# Nanobody substitutions against a phage tail protein

The target is a phage tail protein.

Target sequence: MFAAKSTCGFYDPSFQQCIPDDAVEITADEHMVLLEGQGKGKLISWGDDGYPFLTEMPAPSPEQLATVERAWRDSRLSATDSVVARHRDEQEEALGTTLTSEQYVELQTYRRTLRNWPEAGGFPLSEHRPPAPTWLSTLPQ

Starting nanobody: QVQLQESGGGLVQAGGSLRLSCAASGSISSNYRMTWYRQAPGKQREWVATMPVPGGPRYASSVEGRFTLSRDNAKNTVYLQMNSLKPEDTAVYYCNLVYRQEQYWGQGTQVTVSS

Backbone model:
Amino acid sequence: MFAAKSTCGFYDPSFQQCIPDDAVEITADEHMVLLEGQGKGKLISWGDDGYPFLTEMPAPSPEQLATVERAWRDSRLSATDSVVARHRDEQEEALGTTLTSEQYVELQTYRRTLRNWPEAGGFPLSEHRPPAPTWLSTLPQ
Amino acid sequence: QVQLQESGGGLVQAGGSLRLSCAASGSISSNYRMTWYRQAPGKQREWVATMPVPGGPRYASSVEGRFTLSRDNAKNTVYLQMNSLKPEDTAVYYCNLVYRQEQYWGQGTQVTVSS
Repeated sequence: MFAAKSTCGFYDPSFQQCIPDDAVEITADEHMVLLEGQGKGKLISWGDDGYPFLTEMPAPSPEQLATVERAWRDSRLSATDSVVARHRDEQEEALGTTLTSEQYVELQTYRRTLRNWPEAGGFPLSEHRPPAPTWLSTLPQ
Repeated sequence: QVQLQESGGGLVQAGGSLRLSCAASGSISSNYRMTWYRQAPGKQREWVATMPVPGGPRYASSVEGRFTLSRDNAKNTVYLQMNSLKPEDTAVYYCNLVYRQEQYWGQGTQVTVSS
């Protein structure tokens, strides 16, 4: 098994003819430990001698976390759009509503909290995400 | 969990020889890669030589032919024999060990080559 710093790649000469000129030989066990570490969230780094080793993944920046949390917020608003539309259609039909008036108020409060999530004191930490009403998970679709 | 101890540094005249040792202790087997680096004052750390798991020793072009690696697996020790030393070889020499793909570093040993 060969490892090449120039490509950050691994090569098996049994299946591959084009192996980079800077490639170094590693054992099958060395390669396996690298893949196991990568699967557990570590990074493969490369030394000045051309050999690979494991390092820790850097922590995400506050900006990267904020991007994830805005996408999560938008997903939750989108997922509840149909619930709002259904309630309004049911009111116009005067045949009774799936949500109670109190549940609809809770839903609208939740959606307002979602819109304001980026301004909340816990943003962008996912453990501080606005909680959904407990009954929302029991609705069809 | 793995500790490294360098030894063998010192003061030597140009053209002289030194042998550095890097001994590994703790929970370790002989399946490790050991690498020598050096750093002169005000300069970046420079790769010197590597004793890999498979294959033979590898050397930086600046030391090839003058420096020789050897290994004693019973003692988990790698030796760097430094011959024909030059003043530009003056540096702190660090050993680096990679075991199960994780790095360990020694404290360094000073080598001073006088003209």

All structures, and the effect of each substitution, are inferred from computer predictions rather than measured.

## Round 1

The starting nanobody is the first reference, the design to beat. Its Thr35 (CDR1) hydrogen-bonds to target Asp49, while its Pro52 and Val53 (CDR2) rest against target Tyr51 and Glu30, respectively. What does p.Thr35His + p.Pro52Leu + p.Val53Ile do?

Result: Predicted binding is much weaker, and no reliable complex emerges. All three side chains grow, so crowding is plausible, though none can be blamed individually.

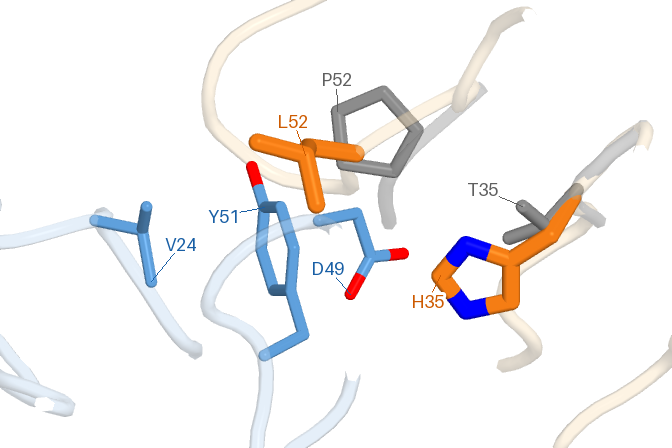
Substitutions p.Thr35His + p.Pro52Leu overlaid on the reference pose, with old side chains gray, new ones orange, and target Val24, Asp49 and Tyr51 blue. Throughout, dashed lines are the polar contacts of just the one model drawn; some don't hold up in repeat predictions, and the text doesn't count them.

## Round 2

Binder Pro54 (CDR2) lies against target Glu25, Ile26 and Thr27. In CDR3, Gln101 hydrogen-bonds to target Glu30, contacts Val33, Leu34 and Leu54, and pairs backbones with that Leu54. Binder Glu102 forms a salt bridge with target Lys42. How does p.Pro54Thr + p.Gln101Arg + p.Glu102Ile fare?

Result: The variant is predicted to bind far worse. Its placement is uncertain, but arginine may fit poorly against the hydrophobic patch, and isoleucine cannot form a salt bridge.

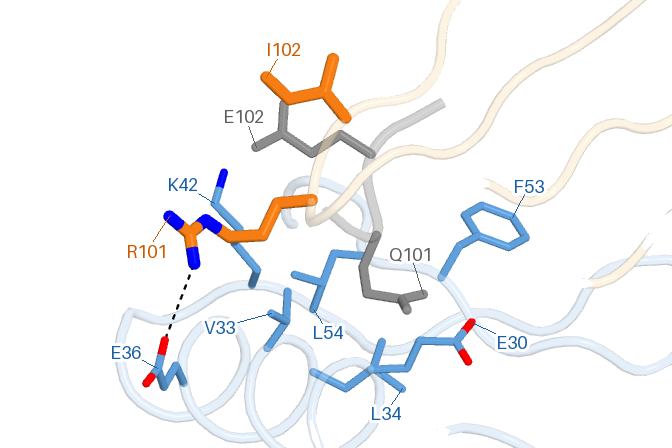
Substitutions p.Gln101Arg + p.Glu102Ile near target Glu30, Val33, Leu34, Lys42 and Leu54.

## Round 3

Binder Pro54 contacts target Glu25 through Thr27, Arg58 (CDR2) meets target Tyr51, and Arg100 (CDR3) meets target Val33. What follows from p.Pro54Leu + p.Arg58Asp + p.Arg100Pro?

Result: The modelled interaction gets much weaker, with no dependable binding geometry. Removing two positive charges and adding a negative one may be unfavorable near this acidic surface, and proline could distort CDR3.

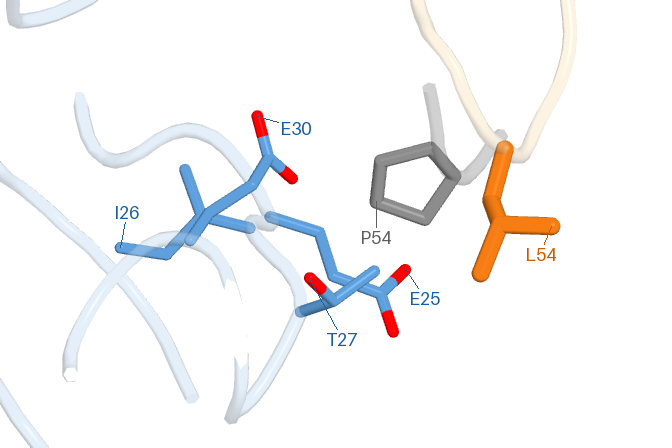
Substitution p.Pro54Leu overlaid on the reference pose beside target Glu25, Ile26, Thr27 and Glu30.

## Round 4

Binder Arg33 (CDR1) forms a salt bridge with target Glu30, touches Tyr51 and hydrogen-bonds to the target's Pro52 backbone. Binder Arg100 contacts target Val33, and binder Gln101 engages target Glu30, Val33, Leu34 and Leu54. What happens with p.Arg33Lys + p.Arg100Glu + p.Gln101Leu?

Result: Predicted binding is far weaker, and the nanobody cannot be placed reliably. Possible causes include the loss of Arg33's branched hydrogen-bonding group and a new negative charge near target acids.

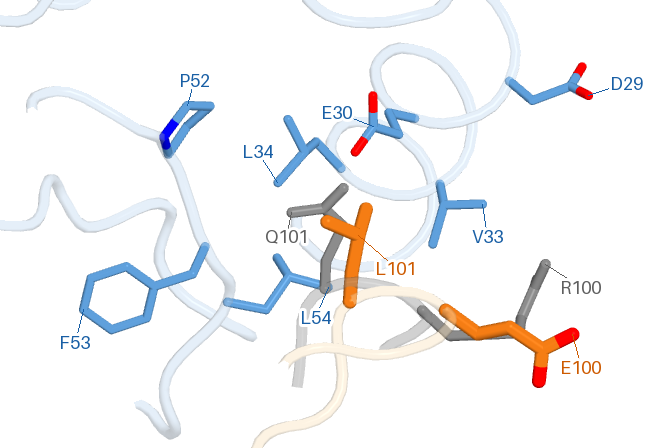
Substitutions p.Arg100Glu + p.Gln101Leu with target Asp29, Glu30, Val33, Leu34 and Leu54.

## Round 5

Binder Pro54 sits along target Glu25 through Thr27, and binder Arg100 touches target Val33. Binder Gln101 reaches target Glu30 and the Val33, Leu34 and Leu54 patch. What does p.Pro54Ala + p.Arg100Leu + p.Gln101Ala do?

Result: This design is predicted to bind better and becomes the reference. Binder Ala101 loses the Glu30 bond but retains contact with target Leu34 and Leu54, including the backbone pairing. Binder Ala54 touches only target Glu25, and binder Leu100 grazes target Val33. Binder Thr35 and Val53 gain packing against target Asp49 and Thr27, respectively. Smaller side chains may let the loops settle more comfortably, but their contributions cannot be separated.

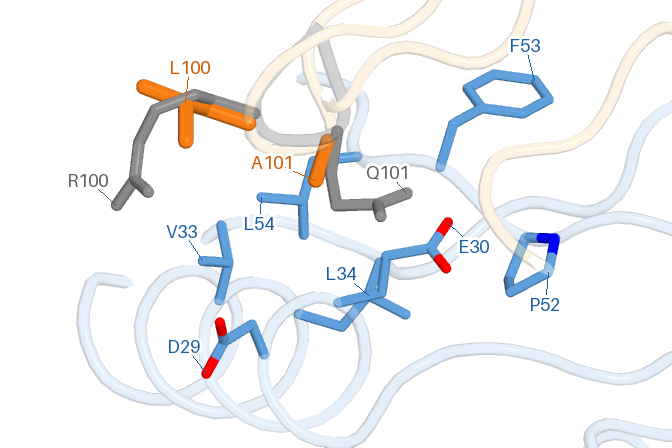
Substitutions p.Arg100Leu + p.Gln101Ala with target Glu30, Val33, Leu34 and Leu54.

## Round 6

Binder Thr35 both hydrogen-bonds to and rests against Asp49, in a target loop. How does p.Thr35Lys fare?

Result: The modelled interaction gets much weaker. This happens although Lys35 forms a salt bridge with target Asp49 and binder Thr50 gains packing there. The contacts do not explain the loss; perhaps a long, charged side chain is costly to bury here.

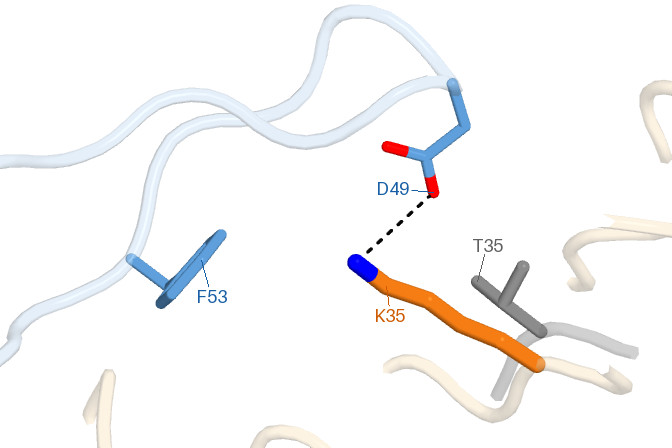
Substitution p.Thr35Lys beside target Asp49 and Phe53.

## Round 7

Binder Ala54 touches Glu25, in a target strand. What follows from p.Ala54Thr?

Result: Predicted binding is about the same, so the reference keeps alanine. Threonine extends the contact to target Ile26 and Thr27, while packing against target Asp49 passes from binder Thr35 to Thr50. Extra contact at position 54 apparently adds little.

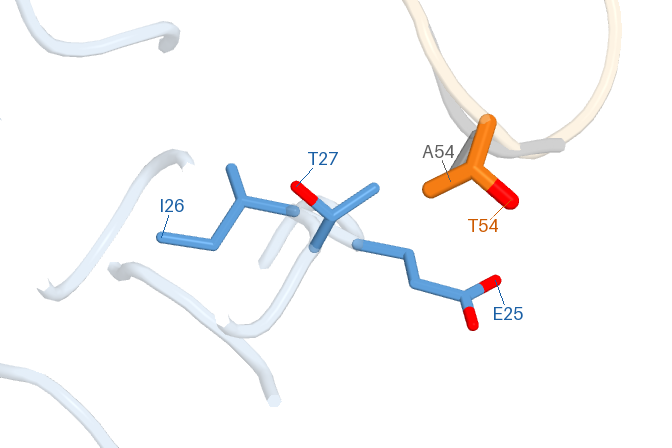
Substitution p.Ala54Thr beside target Glu25, Ile26 and Thr27.

## Round 8

In CDR2, Thr50 hydrogen-bonds to target Asp49 and, like binder Pro52, contacts target Tyr51. Binder Ala54 meets target Glu25, and binder Leu100 grazes target Val33. What happens with p.Thr50Leu + p.Pro52Thr + p.Ala54Asn + p.Leu100Ile?

Result: The variant is predicted to bind far worse, with no trustworthy placement. Losing the Thr50 hydroxyl is one plausible cause among the four changes.

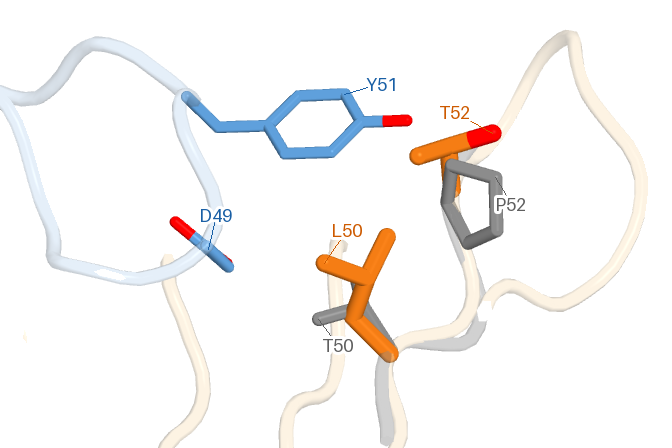
Substitutions p.Thr50Leu + p.Pro52Thr overlaid on the reference pose near target Asp49 and Tyr51.

## Round 9

Binder Thr35 bonds to target Asp49, binder Val53 contacts target Thr27 and Glu30, and Gln103 (CDR3) lies against target Phe53. What does p.Thr35Asn + p.Val53Tyr + p.Gln103Leu do?

Result: Predicted binding is much weaker, and the new contacts are uncertain. A tyrosine ring may be too bulky at binder position 53, although either other substitution could be responsible.

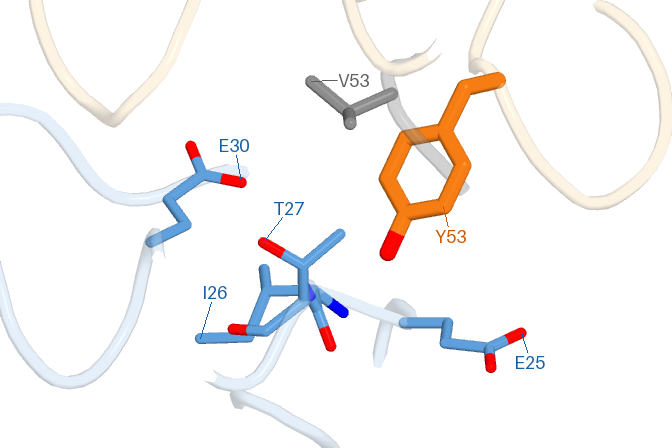
Substitution p.Val53Tyr with target Glu25, Ile26, Thr27 and Glu30.

## Round 10

Binder Gly55 (CDR2) and Leu100 lightly brush target Glu25 and Val33, respectively. Binder Arg58 contacts target Tyr51 and hydrogen-bonds to the Asp49 backbone, while binder Glu102 pairs with target Lys42. How does p.Gly55Leu + p.Arg58Lys + p.Leu100Met + p.Glu102Asp fare?

Result: The modelled interaction gets far weaker. Leu55 and Met100 make fuller contact with their partners, and Asp102 keeps the salt bridge. However, Lys58 lacks the backbone bond and binder Ala54 leaves target Glu25. These losses, or reduced loop flexibility without glycine, may outweigh the added packing.

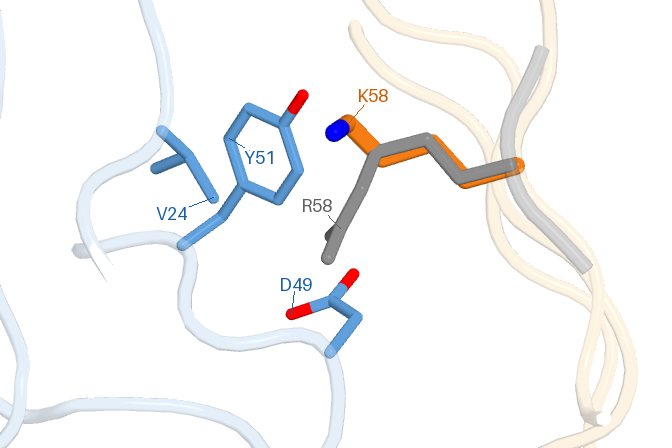
Substitution p.Arg58Lys near target Val24, Asp49 and Tyr51.

## Round 11

The reference's Thr35 sits against target Asp49 and hydrogen-bonds to it. What follows from p.Thr35Ala?

Result: Predicted binding is stronger, making this the new reference. Ala35 hardly reaches target Asp49, while binder Thr50 gains packing against it. Since the lysine variant gains that packing too, the likelier benefit is that a small side chain leaves the aspartate room. The Thr35 hydrogen bond appears dispensable.

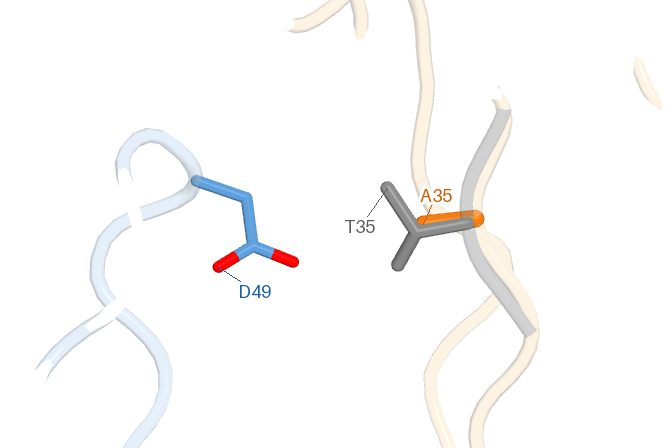
Substitution p.Thr35Ala beside target Asp49.

## Round 12

Binder Arg33 links target Glu30, Tyr51 and the target's Pro52 backbone. What happens with p.Arg33Tyr?

Result: The nanobody is predicted to bind far worse and has no reliable placement. This single substitution isolates position 33. Tyrosine probably fails because it lacks arginine's positive charge and flexible reach.

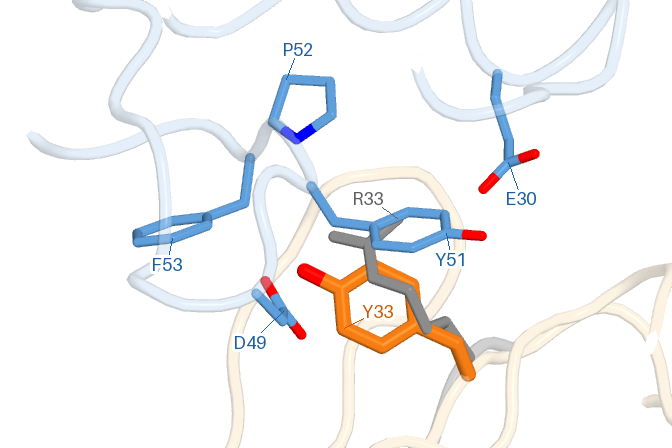
Substitution p.Arg33Tyr among target Glu30, Asp49, Tyr51, Pro52 and Phe53.

## Round 13

Binder Ala35 makes only glancing contact with target Asp49. What does p.Ala35Pro do?

Result: The modelled interaction gets weaker, and alanine stays. Pro35 also just brushes target Asp49, while binder Arg33 gains a salt bridge to it, so the contacts do not account for the decline. Proline is compact but lacks a backbone NH and may disturb the nanobody's local structure.

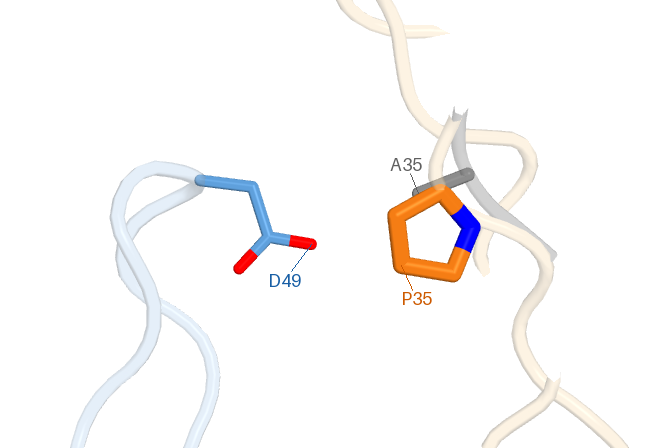
Substitution p.Ala35Pro beside target Asp49.

## Round 14

Binder Arg33 engages target Glu30, Tyr51 and Pro52. Binder Arg58 also touches target Tyr51, and binder Glu102 pairs with target Lys42. How does p.Arg33Gln + p.Arg58Leu + p.Glu102Asp fare?

Result: Predicted binding is much weaker, without a convincing complex. Loss of the Arg33 charge would fit round 12, though the other substitutions may contribute.

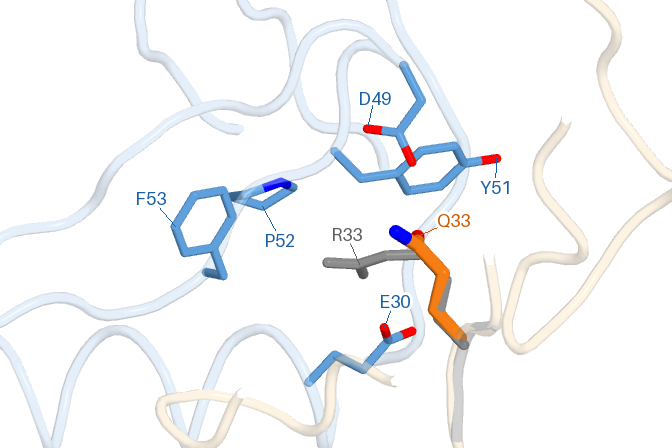
Substitution p.Arg33Gln overlaid on the reference pose near target Glu30, Asp49, Tyr51 and Pro52.

## Round 15

Binder Ser30 (CDR1) has no consistent target contact. Binder Pro52 touches target Tyr51, binder Val53 meets target Thr27 and Glu30, and binder Leu100 now rests against target Val33. What follows from p.Ser30Asn + p.Pro52Tyr + p.Val53Ile + p.Leu100Arg?

Result: The modelled interaction gets stronger, and all four substitutions enter the reference. The nanobody shifts on the target. Its Tyr52 contacts target Val24, Asp49 and Tyr51 and hydrogen-bonds to the Asp49 backbone, while its Arg100 forms a salt bridge with target Asp29. Binder Ile53 touches only target Thr27, and binder Asn30 has no regular partner.

Binder Arg33 switches its salt bridge from target Glu30 to Asp49 and loses its bond to target Pro52. Binder Asn31 reaches target Thr27, and target Tyr51 exchanges contact with binder Thr50 for Val98. Broader aromatic packing and the new charge pair plausibly help, but neither is tested alone.

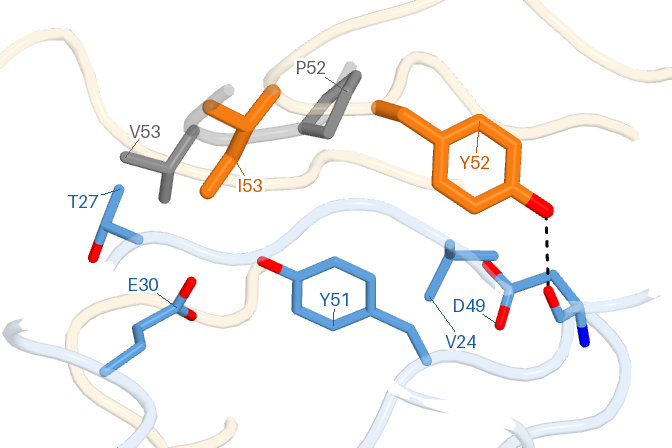
Substitutions p.Pro52Tyr + p.Val53Ile with target Val24, Thr27, Glu30, Asp49 and Tyr51.

## Round 16

Binder Asn31 (CDR1) contacts target Thr27, and Val98 (CDR3) lies against target Tyr51 and Phe53. Binder Ala101 touches target Val33, Leu34 and Leu54, pairing backbones with the last. What happens with p.Asn31His + p.Val98Pro + p.Ala101Glu?

Result: The variant is predicted to bind far worse, and its position is unresolved. Glutamate may bring charge into a hydrophobic patch, while proline could bend CDR3 away from its backbone pairing.

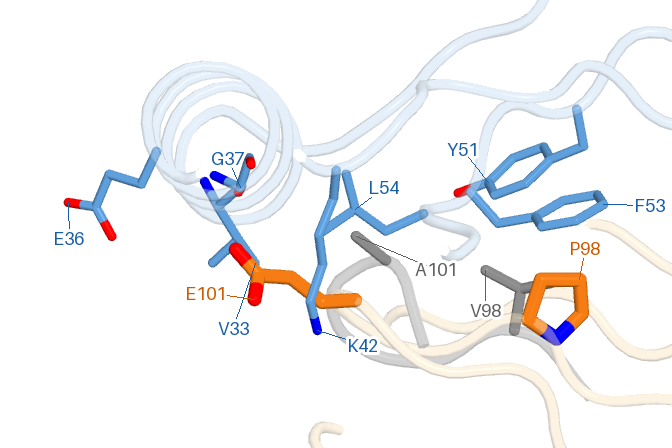
Substitutions p.Val98Pro + p.Ala101Glu overlaid on the reference pose near target Val33, Tyr51, Phe53 and Leu54.

## Round 17

Binder Arg33 pairs with target Asp49 and touches Tyr51, while binder Arg100 pairs with target Asp29. Binder Ala54 meets target Glu25, and binder Ala101 sits against target Val33, Leu34 and Leu54. What does p.Arg33Ser + p.Ala54Phe + p.Arg100Gly + p.Ala101Ser do?

Result: Predicted binding is far weaker. The nanobody docks differently, and none of the four new residues holds a consistent contact. Removing both salt bridges probably helps dislodge it.

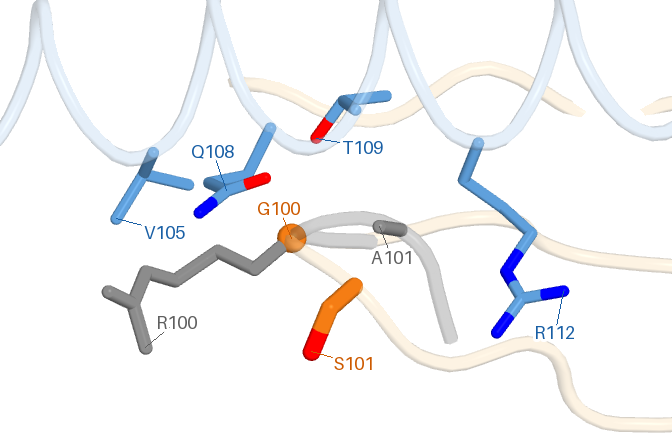
Substitutions p.Arg100Gly + p.Ala101Ser, with the reference binder overlaid on the new pose, near target Val105, Gln108, Thr109 and Arg112.

## What this target wants from a binder

The round 15 design is the best overall. Its interface is modelled with confidence, and it is predicted to bind far better than the start. It carries p.Ser30Asn + p.Thr35Ala + p.Pro52Tyr + p.Val53Ile + p.Pro54Ala + p.Gln101Ala, with Arg100 restored.

Final nanobody: QVQLQESGGGLVQAGGSLRLSCAASGSISNNYRMAWYRQAPGKQREWVATMYIAGGPRYASSVEGRFTLSRDNAKNTVYLQMNSLKPEDTAVYYCNLVYRAEQYWGQGTQVTVSS

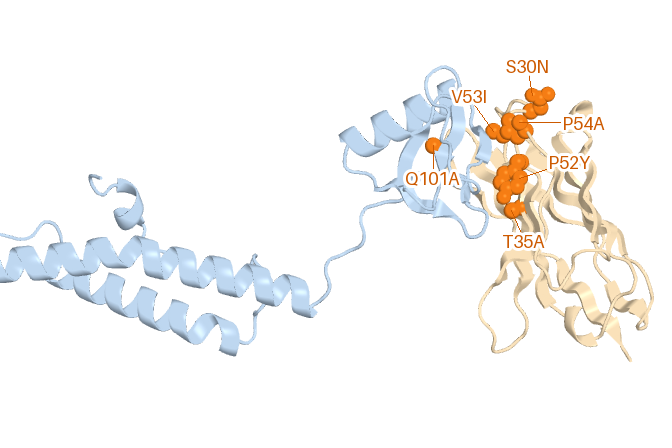
The final complex, with the target pale blue, the binder pale orange and side chains that differ from the start as orange spheres.

The predictions favor arginines at binder positions 33 and 100, facing target Asp49 and Asp29. The case is firmer for Arg33, since every variant replacing it fares much worse. Around target Asp48 and Asp49, they favor hydrogen bonds from binder Thr50, Tyr52 and framework Tyr37, packing from framework Trp47, and a small alanine at 35, the only improvement traced to a single substitution.

The favored design also covers the target's nonpolar surfaces. Binder Tyr52 and Val98 meet target Tyr51, and binder Val98 and Gln103 meet target Phe53. A compact Ala101 fits against target Val33, Leu34 and Leu54 while keeping the backbone hydrogen bond. Binder Asn31, Ile53 and Ala54 line target Thr27 and Glu25, with threonine also tolerated at 54 in an earlier reference.

The predictions disfavor lysine or proline at binder position 35 and tyrosine at 33. Less certainly, because those substitutions come in groups, they disfavor charged residues at 101, proline in CDR3, and replacing Thr50 or Arg58.